Biochemist: The target is an ASCH domain-containing protein from Methanocella paludicola, with this sequence: MLRAIGMVDESVEKMWKDYLKSAGVSSATYTAWQFGRTPEVADELAALVIEGRKRATTGLAFEYELEGEPLPKKGDLSIVLGGDGRARCIIRTTSVRIMPFGDVPEEFAWKEGEDDRSLRSWREVHERVFTLDCESIGRKFGPDMQVVCEEFEVVFQ

The starting design is a 66-residue minibinder: QARFRFSNASTRAMYRLAKQLKEEGYEFTSEIWRRFIREVDASGDDNLTEEELMEILLRIIEEDNR

Predicted starting complex, target first:
Amino acid sequence: MLRAIGMVDESVEKMWKDYLKSAGVSSATYTAWQFGRTPEVADELAALVIEGRKRATTGLAFEYELEGEPLPKKGDLSIVLGGDGRARCIIRTTSVRIMPFGDVPEEFAWKEGEDDRSLRSWREVHERVFTLDCESIGRKFGPDMQVVCEEFEVVFQ
Amino acid sequence: QARFRFSNASTRAMYRLAKQLKEEGYEFTSEIWRRFIREVDASGDDNLTEEELMEILLRIIEEDNR
């Protein structure tokens, strides 16, 4: 057991400590994560978040179950990581709605802030990504599948 | 081309596991995170369990400590 070694990701720990000081909060929890799977996508999407363009994100509901990850909830604080694994900003979840993919409204696609921000583009990209996710477990993606629609705001950089 | 994006749940779960090890005293750095993401992506297996993810992460940490 490596009980005495406290080596940590300094950027994440530093940003969190700085945030707690700025907010006057002594007891809060956070998680951290990156958007996308490549360093380039992670950097691109983090930049969109920081500039205020990307204010939402979408995931398949069953993937939270598969990963043993709790569903997000309003008030959750997340440190957004760049492609280098370093902290880029802190976001607070402001809304979580679970609905069929086919019911996701144009207003949400705009808030997600990617590509041209249209519902058409949003559907094309997410159908492609979610189809691949479903195929990996032997399922077919369809518009009736539940998605987790998260909205958020930047609270610290 | 087909695997350009992890799910939101996946990278959250990966960090939760890393934070768990950090709290147990394991060394965790930005470079270990990059390796973890890269190895999971390269595996081509989008169905890795929490246990399999932990095995990968522990191996990376142990290699870094050599």

How does it sit?

Structural biologist: All structures and binding outcomes here are predictions from modeled complexes, not measurements. The binder's first helix lies against target Ala32 to Gln34 and an acidic stretch from Glu63 to Glu69. On its second helix, Trp33 rests against target Leu81 and Gly85, while a loop reaches target Ser136.

Biochemist: Does mutating asparagine 47 to histidine make it a weaker binder?

Structural biologist: No, a stronger one is predicted. This loop asparagine hydrogen-bonds to the backbone of target Ser136. Histidine instead packs against target Leu66 and hydrogen-bonds to Glu67, so a polar ring seems to suit this partly greasy, partly acidic patch. It becomes the running best.

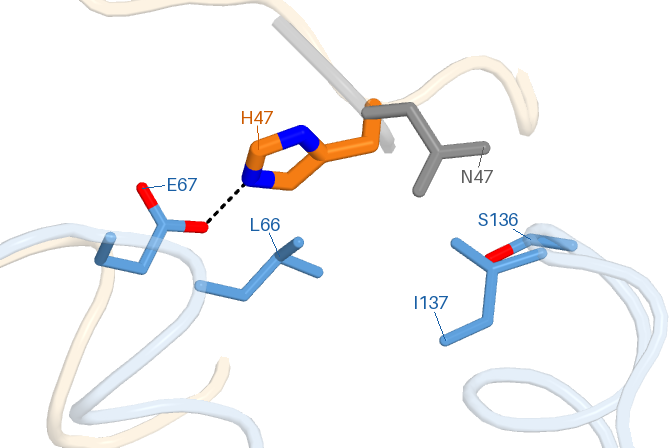
Asparagine 47 to histidine near target Leu66, Glu67 and Ser136, with the old side chain gray, the new orange and target residues blue. The close-ups each come from a single predicted structure, whose polar contacts are dashed; the discussion ignores those that don't recur across predictions.

Biochemist: What is your best estimate for asparagine 8 to arginine with tryptophan 33 to leucine?

Structural biologist: Binding weakens greatly, by this estimate. Binder Asn8 hydrogen-bonds to target Thr57 and Thr58, and binder Trp33 contacts target Gln34 and Leu81. The variant has no reliable placement, so I cannot separate the mutations' effects.

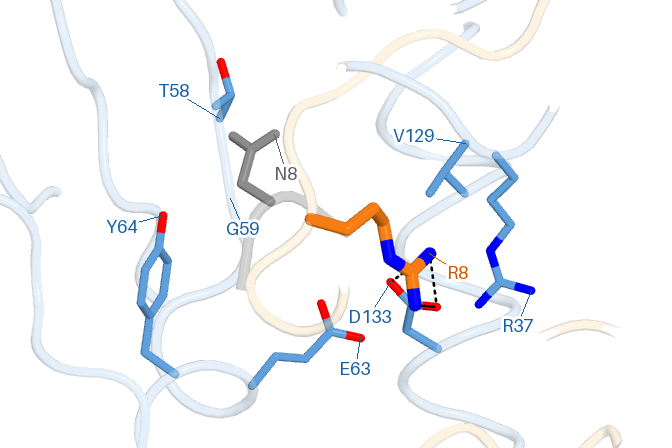
Asparagine 8 to arginine near target Thr58, Glu63 and Tyr64.

Biochemist: With arginine 3 to leucine, does the binder hold on as well as before?

Structural biologist: No, it is predicted to hold on less well. Either side chain only grazes the target near Leu132. Binder Arg16, Lys19 and Phe28 lose hydrogen bonds, but the local contacts don't explain why.

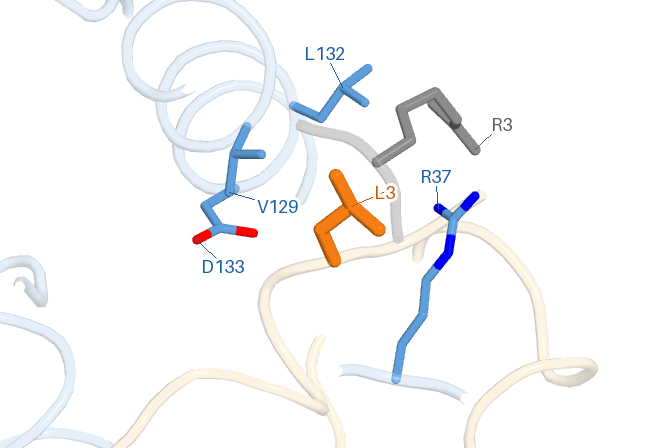
Arginine 3 to leucine near target Val129 and Leu132, with the old binder laid onto the new pose.

Biochemist: Is binding preserved with asparagine 8 to lysine?

Structural biologist: Preserved and improved, in the model. The pose shifts, and this first-helix position leaves target Thr57 and Thr58 to pack against target Trp33 and form a salt bridge with Glu150, replacing binder Arg12 as its partner. Lysine's long, positively tipped chain plausibly suits an aromatic ring beside an acid. It is carried forward.

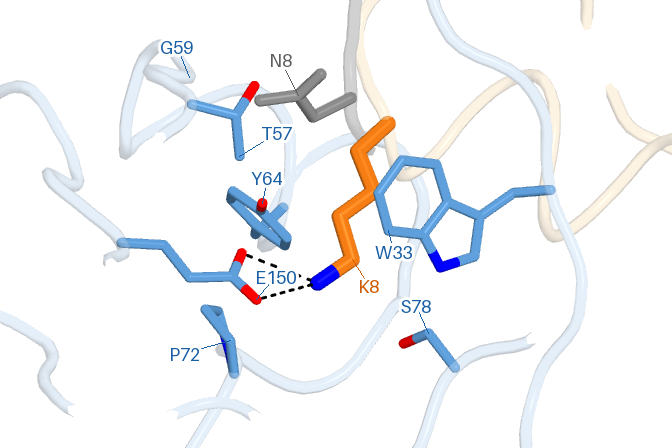
Asparagine 8 to lysine near target Trp33, Thr57 and Glu150.

Biochemist: Would phenylalanine 4 to arginine with histidine 47 to tyrosine bind more tightly or more loosely than the running best?

Structural biologist: More tightly, the prediction says. Arg4 gives up the phenylalanine's packing against target Arg37 and Leu132 and finds no stable partner. Tyr47 keeps the histidine's contacts with target Glu63, Leu66 and Ile137, loses the Ser136 hydrogen bond and reaches Asp133. The larger ring may help, though neither mutation is isolated. Both stay.

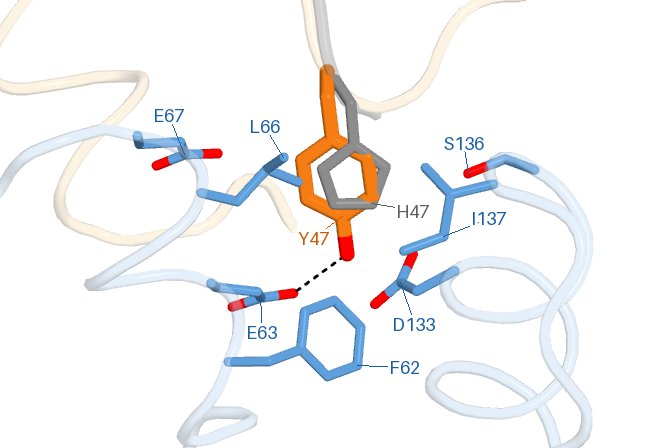
Histidine 47 to tyrosine near target Glu63, Leu66, Asp133 and Ile137.

Biochemist: Is the design with isoleucine 37 to phenylalanine and aspartate 46 to asparagine worse than the running best?

Structural biologist: Yes, far worse by prediction. On the second helix, Phe37 keeps target Gln34 but loses Thr38 and Pro39. In the loop, Asn46 replaces a like-charge encounter with target Asp133 with a hydrogen bond. That looks favorable, so I suspect the ring fits poorly at 37.

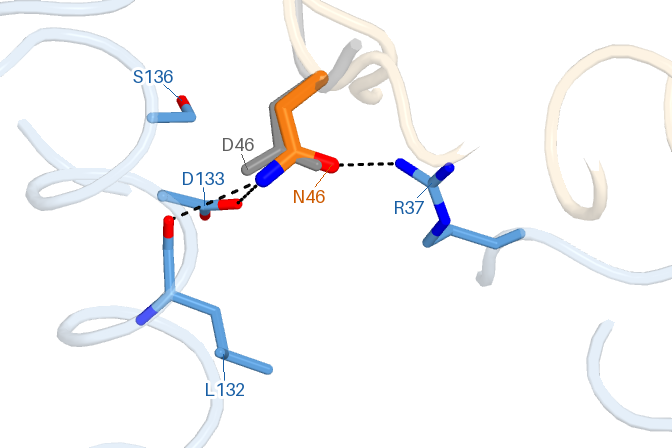
Aspartate 46 to asparagine near target Leu132, Asp133 and Ser136.

Biochemist: Does arginine 4 to asparagine with glutamate 31 to valine weaken the binder?

Structural biologist: Yes, it is predicted to be much weaker. Asn4 only brushes target Gly36, Arg37 and Val129, and Val31 loses the glutamate's faint touch on target Ile5. The pose shifts, but such marginal contacts don't explain the loss.

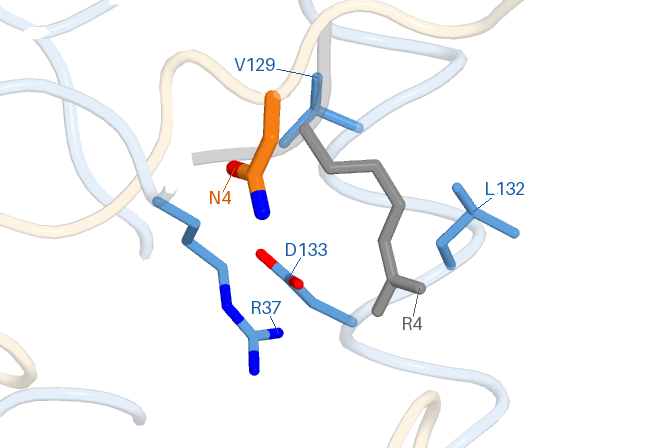
Arginine 4 to asparagine near target Arg37 and Val129.

Biochemist: What do you estimate for threonine 11 to asparagine with arginine 38 to tryptophan?

Structural biologist: A large predicted weakening, with no dependable pose. Binder Thr11 sits against target Trp33 and Gln34, while binder Arg38 lies along target Pro39 and pairs with Glu40. Tryptophan cannot supply that charge, which may matter, though either mutation could be responsible.

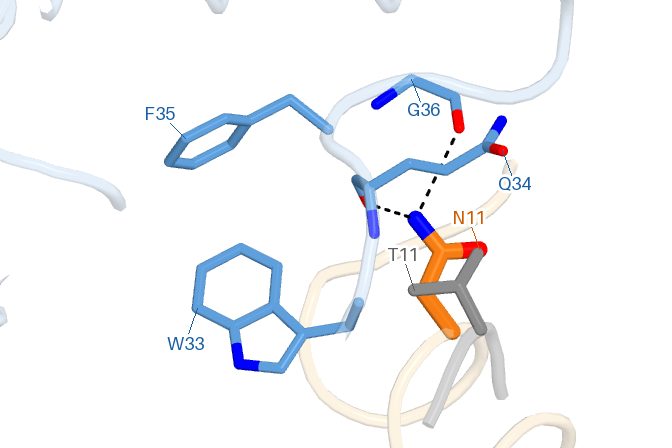
Threonine 11 to asparagine near target Trp33 and Gln34.

Biochemist: Does the binder hold on as well with alanine 9 to tryptophan and arginine 12 to tyrosine?

Structural biologist: No, far less well in the model, which cannot place it with confidence. Both first-helix residues meet target Glu69, Ala9 by packing and Arg12 through a salt bridge; Arg12 also lies against target Thr31 and Trp33. Bulky rings may crowd this spot, and the charge pairing is forfeited.

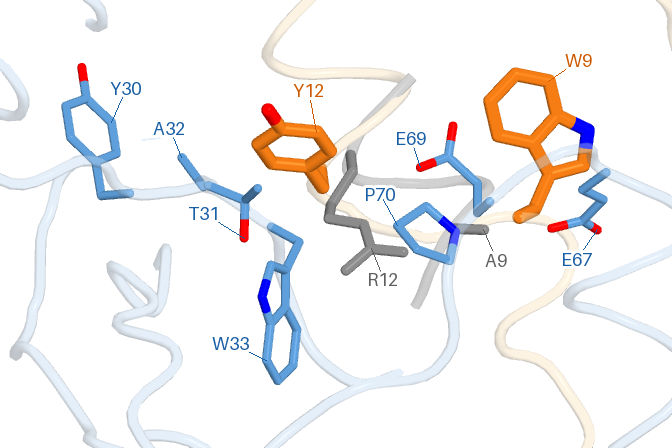
Alanine 9 to tryptophan and arginine 12 to tyrosine near target Thr31, Trp33 and Glu69, with the variant laid onto the earlier pose.

Biochemist: Is binding preserved with isoleucine 37 to leucine?

Structural biologist: Yes, essentially preserved, as computed. Leucine loses target Thr38 but keeps Gln34 and Pro39, suggesting that a similarly sized branched side chain suffices. The running best keeps isoleucine.

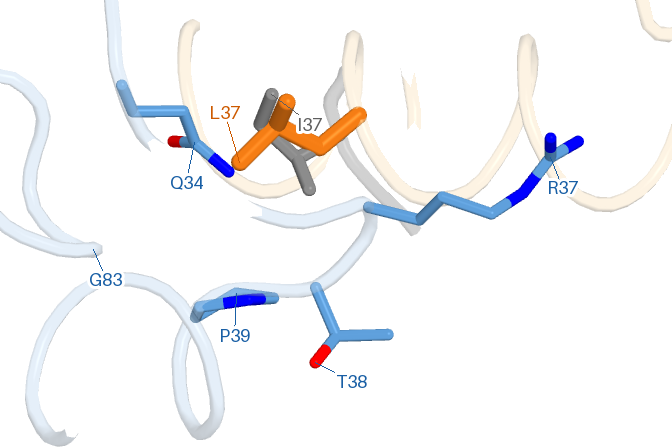
Isoleucine 37 to leucine near target Gln34, Thr38 and Pro39.

Biochemist: Would alanine 2 to glutamine, isoleucine 37 to leucine and aspartate 46 to glutamate together bind more tightly or more loosely?

Structural biologist: More loosely, by prediction. Gln2 merely skims target Leu66, Leu37 packs as it does alone, and Glu46 loses the aspartate's hold on target Ser136. Since the leucine is neutral by itself, the other mutations or the combination probably account for the drop.

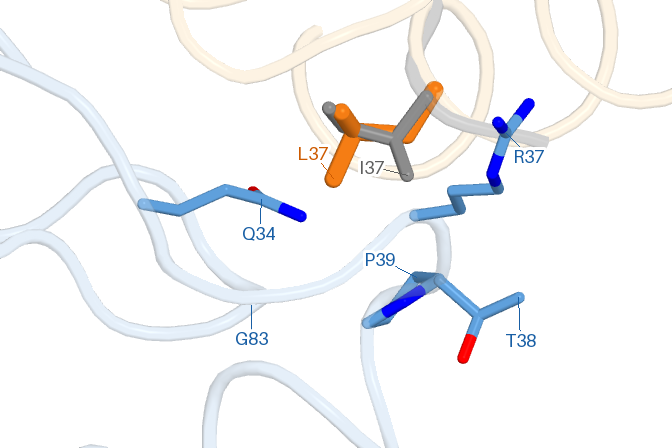
Isoleucine 37 to leucine near target Gln34 and Pro39.

Biochemist: Is aspartate 46 to proline worse than the running best?

Structural biologist: No, it is predicted to be equivalent. Proline packs against target Asp133 and Ser136, giving up a hydrogen bond but also an unfavorable negative charge. Those effects may cancel. Aspartate stays.

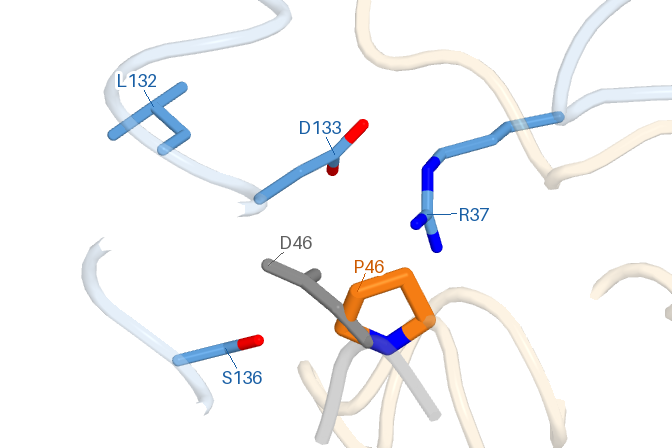
Aspartate 46 to proline near target Asp133 and Ser136.

Biochemist: Does lysine 19 to valine with tyrosine 47 to alanine make a weaker binder?

Structural biologist: Yes, a much weaker one is expected. Val19, on the first helix, loses the lysine's packing against target Asp9 and its salt bridge to Glu13. Ala47 retains only a faint touch on target Ile137. Both side chains seem too short for their former partners, and either loss could matter.

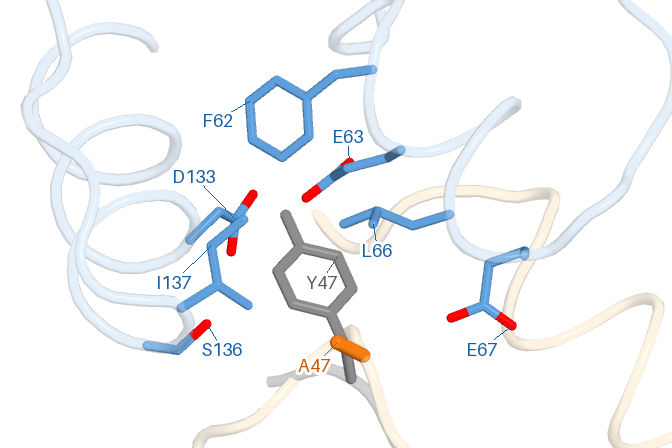
Tyrosine 47 to alanine near target Glu63, Leu66 and Ile137.

Biochemist: What is your estimate for arginine 4 to glycine, lysine 22 to serine and tyrosine 47 to histidine?

Structural biologist: Binding is preserved, by this estimate. Gly4 hardly meets the target, and Ser22 replaces a salt bridge to target Asp9 with a hydrogen bond. His47 still covers target Glu63, Leu66 and Ile137, so either polar ring appears workable. The running best is unchanged.

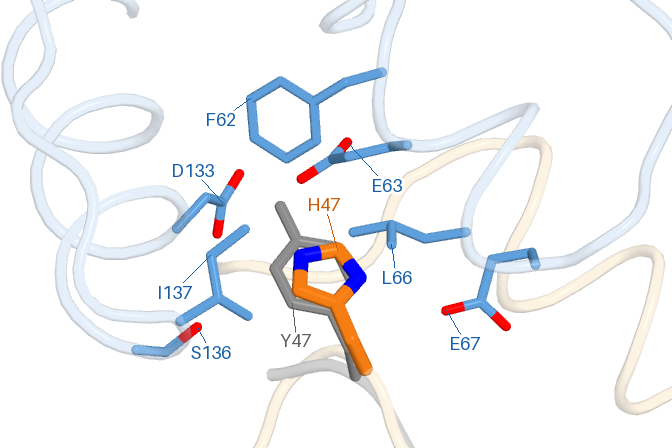
Tyrosine 47 to histidine near target Glu63, Leu66, Glu67 and Ile137.

Biochemist: Does the binder hold on as well with arginine 3 to leucine, threonine 11 to alanine and aspartate 41 to alanine?

Structural biologist: Yes, and even better in the prediction. Position 3, previously unengaged, now packs against target Glu67, and binder Gln1 settles beside it. Ala11 gives up the hydrogen bond to target Gln34, and Ala41 the salt bridge to target Arg37. The newly seated N-terminus may outweigh those losses, but Leu3 alone hurt an earlier design, so context seems to matter. All three are kept.

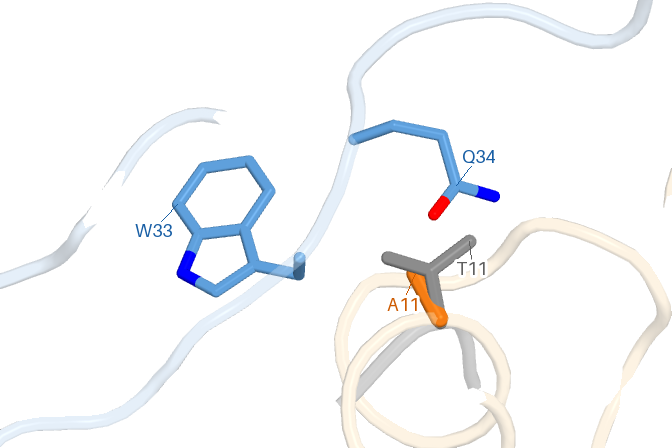
Threonine 11 to alanine near target Trp33 and Gln34.

Biochemist: Is binding preserved with isoleucine 37 to methionine and arginine 38 to glutamate?

Structural biologist: No, predicted binding is greatly reduced. Met37 keeps most of the isoleucine's packing, losing target Gly83. Glu38 loses the salt bridge to target Glu40 and brings a like charge toward it, making it the likelier cause. Binder Gln1 also lets go.

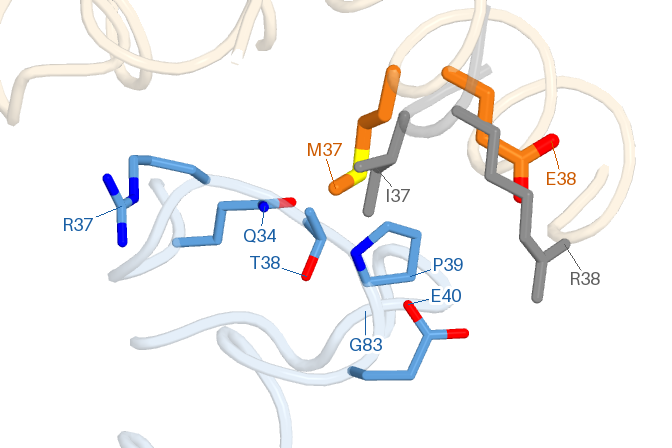
Isoleucine 37 to methionine and arginine 38 to glutamate near target Pro39, Glu40 and Gly83.

Biochemist: Would arginine 12 to lysine with tryptophan 33 to arginine bind more tightly or more loosely?

Structural biologist: Far more loosely, by prediction, with no trustworthy pose. Lysine keeps the charge that binder Arg12 offers target Glu69, whereas arginine replaces the broad ring lying against target Asp84 and Gly85. Both designs lacking binder Trp33 fare badly, hinting that it is an anchor, though each has a second mutation.

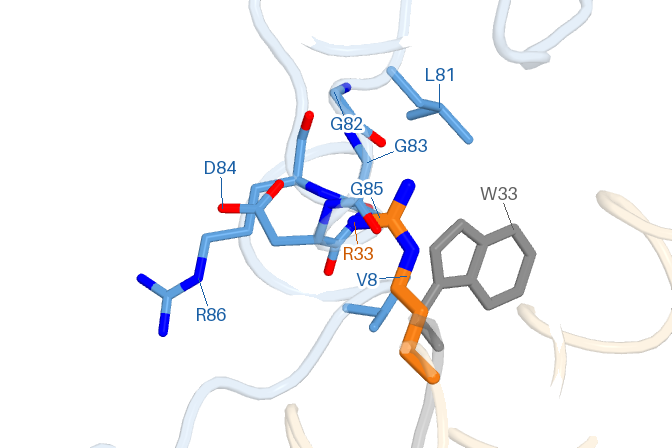
Tryptophan 33 to arginine near target Leu81, Asp84 and Gly85, with the variant laid onto the earlier pose.

Biochemist: Is lysine 22 to glycine with phenylalanine 28 to valine worse than the running best?

Structural biologist: No, it is predicted to be better. Gly22 gives up packing against target Met7 and Asp9. In the loop between the helices, Val28 still packs against target Val8 and adds a backbone hydrogen bond to it, while binder Ser30 makes another with target Gly6. Smaller side chains may let the backbones approach. Both are carried forward.

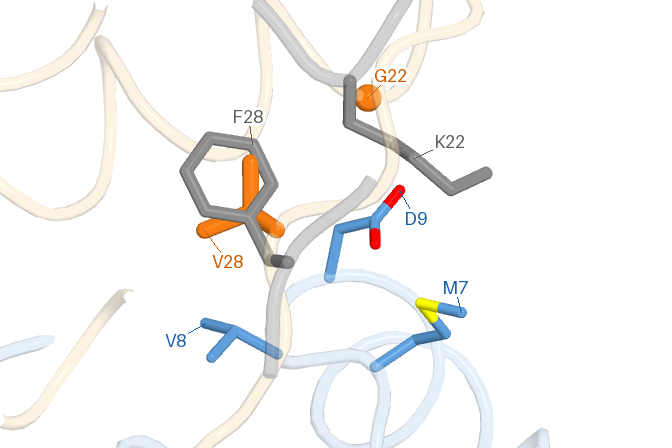
Lysine 22 to glycine and phenylalanine 28 to valine near target Met7, Val8 and Asp9.

Biochemist: Do threonine 29 to leucine, arginine 34 to glutamine and alanine 41 to isoleucine weaken the binder?

Structural biologist: Yes, greatly, according to the model, which finds no convincing pose. Binder Thr29 rests on target Met7, Arg34 lies against target Pro39 and Asp84, and Ala41 just reaches target Arg37. Added bulk or the lost positive charge could be responsible.

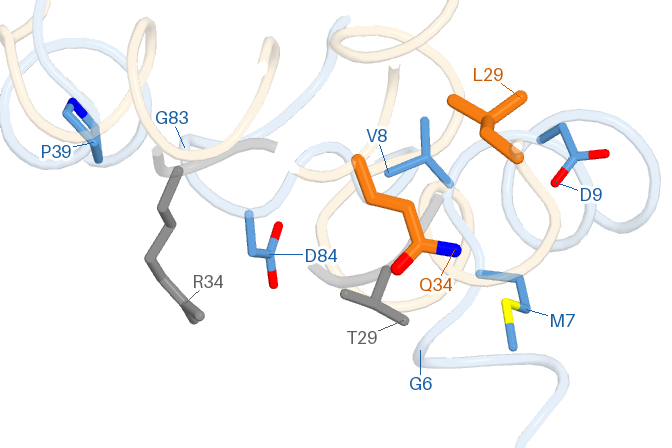
Threonine 29 to leucine and arginine 34 to glutamine near target Met7, Pro39 and Asp84, with the variant laid onto the earlier pose.

Biochemist: Which design comes out best overall?

Structural biologist: The one that adds Gly22 and Val28 to Leu3, Arg4, Lys8, Ala11, Ala41 and Tyr47. It has a confidently modeled interface and is predicted to bind far better than the start: QALRRFSKASARAMYRLAKQLGEEGYEVTSEIWRRFIREVAASGDDYLTEEELMEILLRIIEEDNR

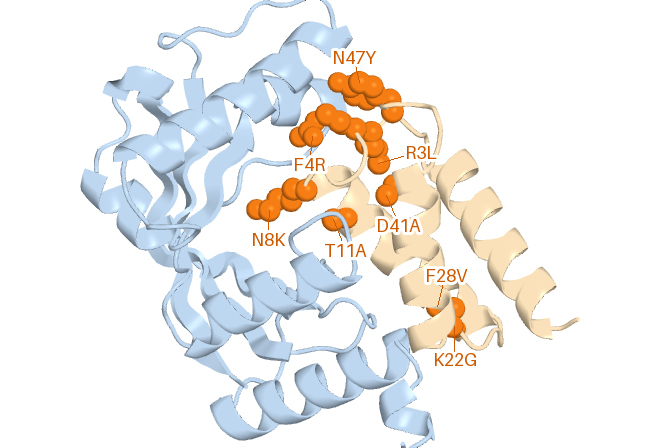
The whole final complex, target pale blue and binder pale orange, with side chains that differ from the start as orange spheres.

Biochemist: What does this target want from a binder?

Structural biologist: The predictions favor positive side chains facing its acids: binder Lys8 at target Glu150, Arg12 at Glu69, Lys19 at Glu13 and Arg38 at Glu40. In the final model, binder Arg4 also pairs with target Glu63 and Asp133.

For packing, they favor keeping binder Tyr15 against target Val8 and Leu81, Trp33 against target Asp84 and Gly85, and Arg34 beside target Pro39. Position 37 suits isoleucine or leucine, 47 a polar ring near target Ile137, and the loop around 28 small residues that allow backbone pairing with target Gly6 and Val8.

They disfavor bulky rings at binder positions 9, 12 and 37, removing the positive charge at 38, replacing binder Trp33, and shortening 19 and 47 together. Those warnings come from combined mutations, so each individual culprit remains an inference.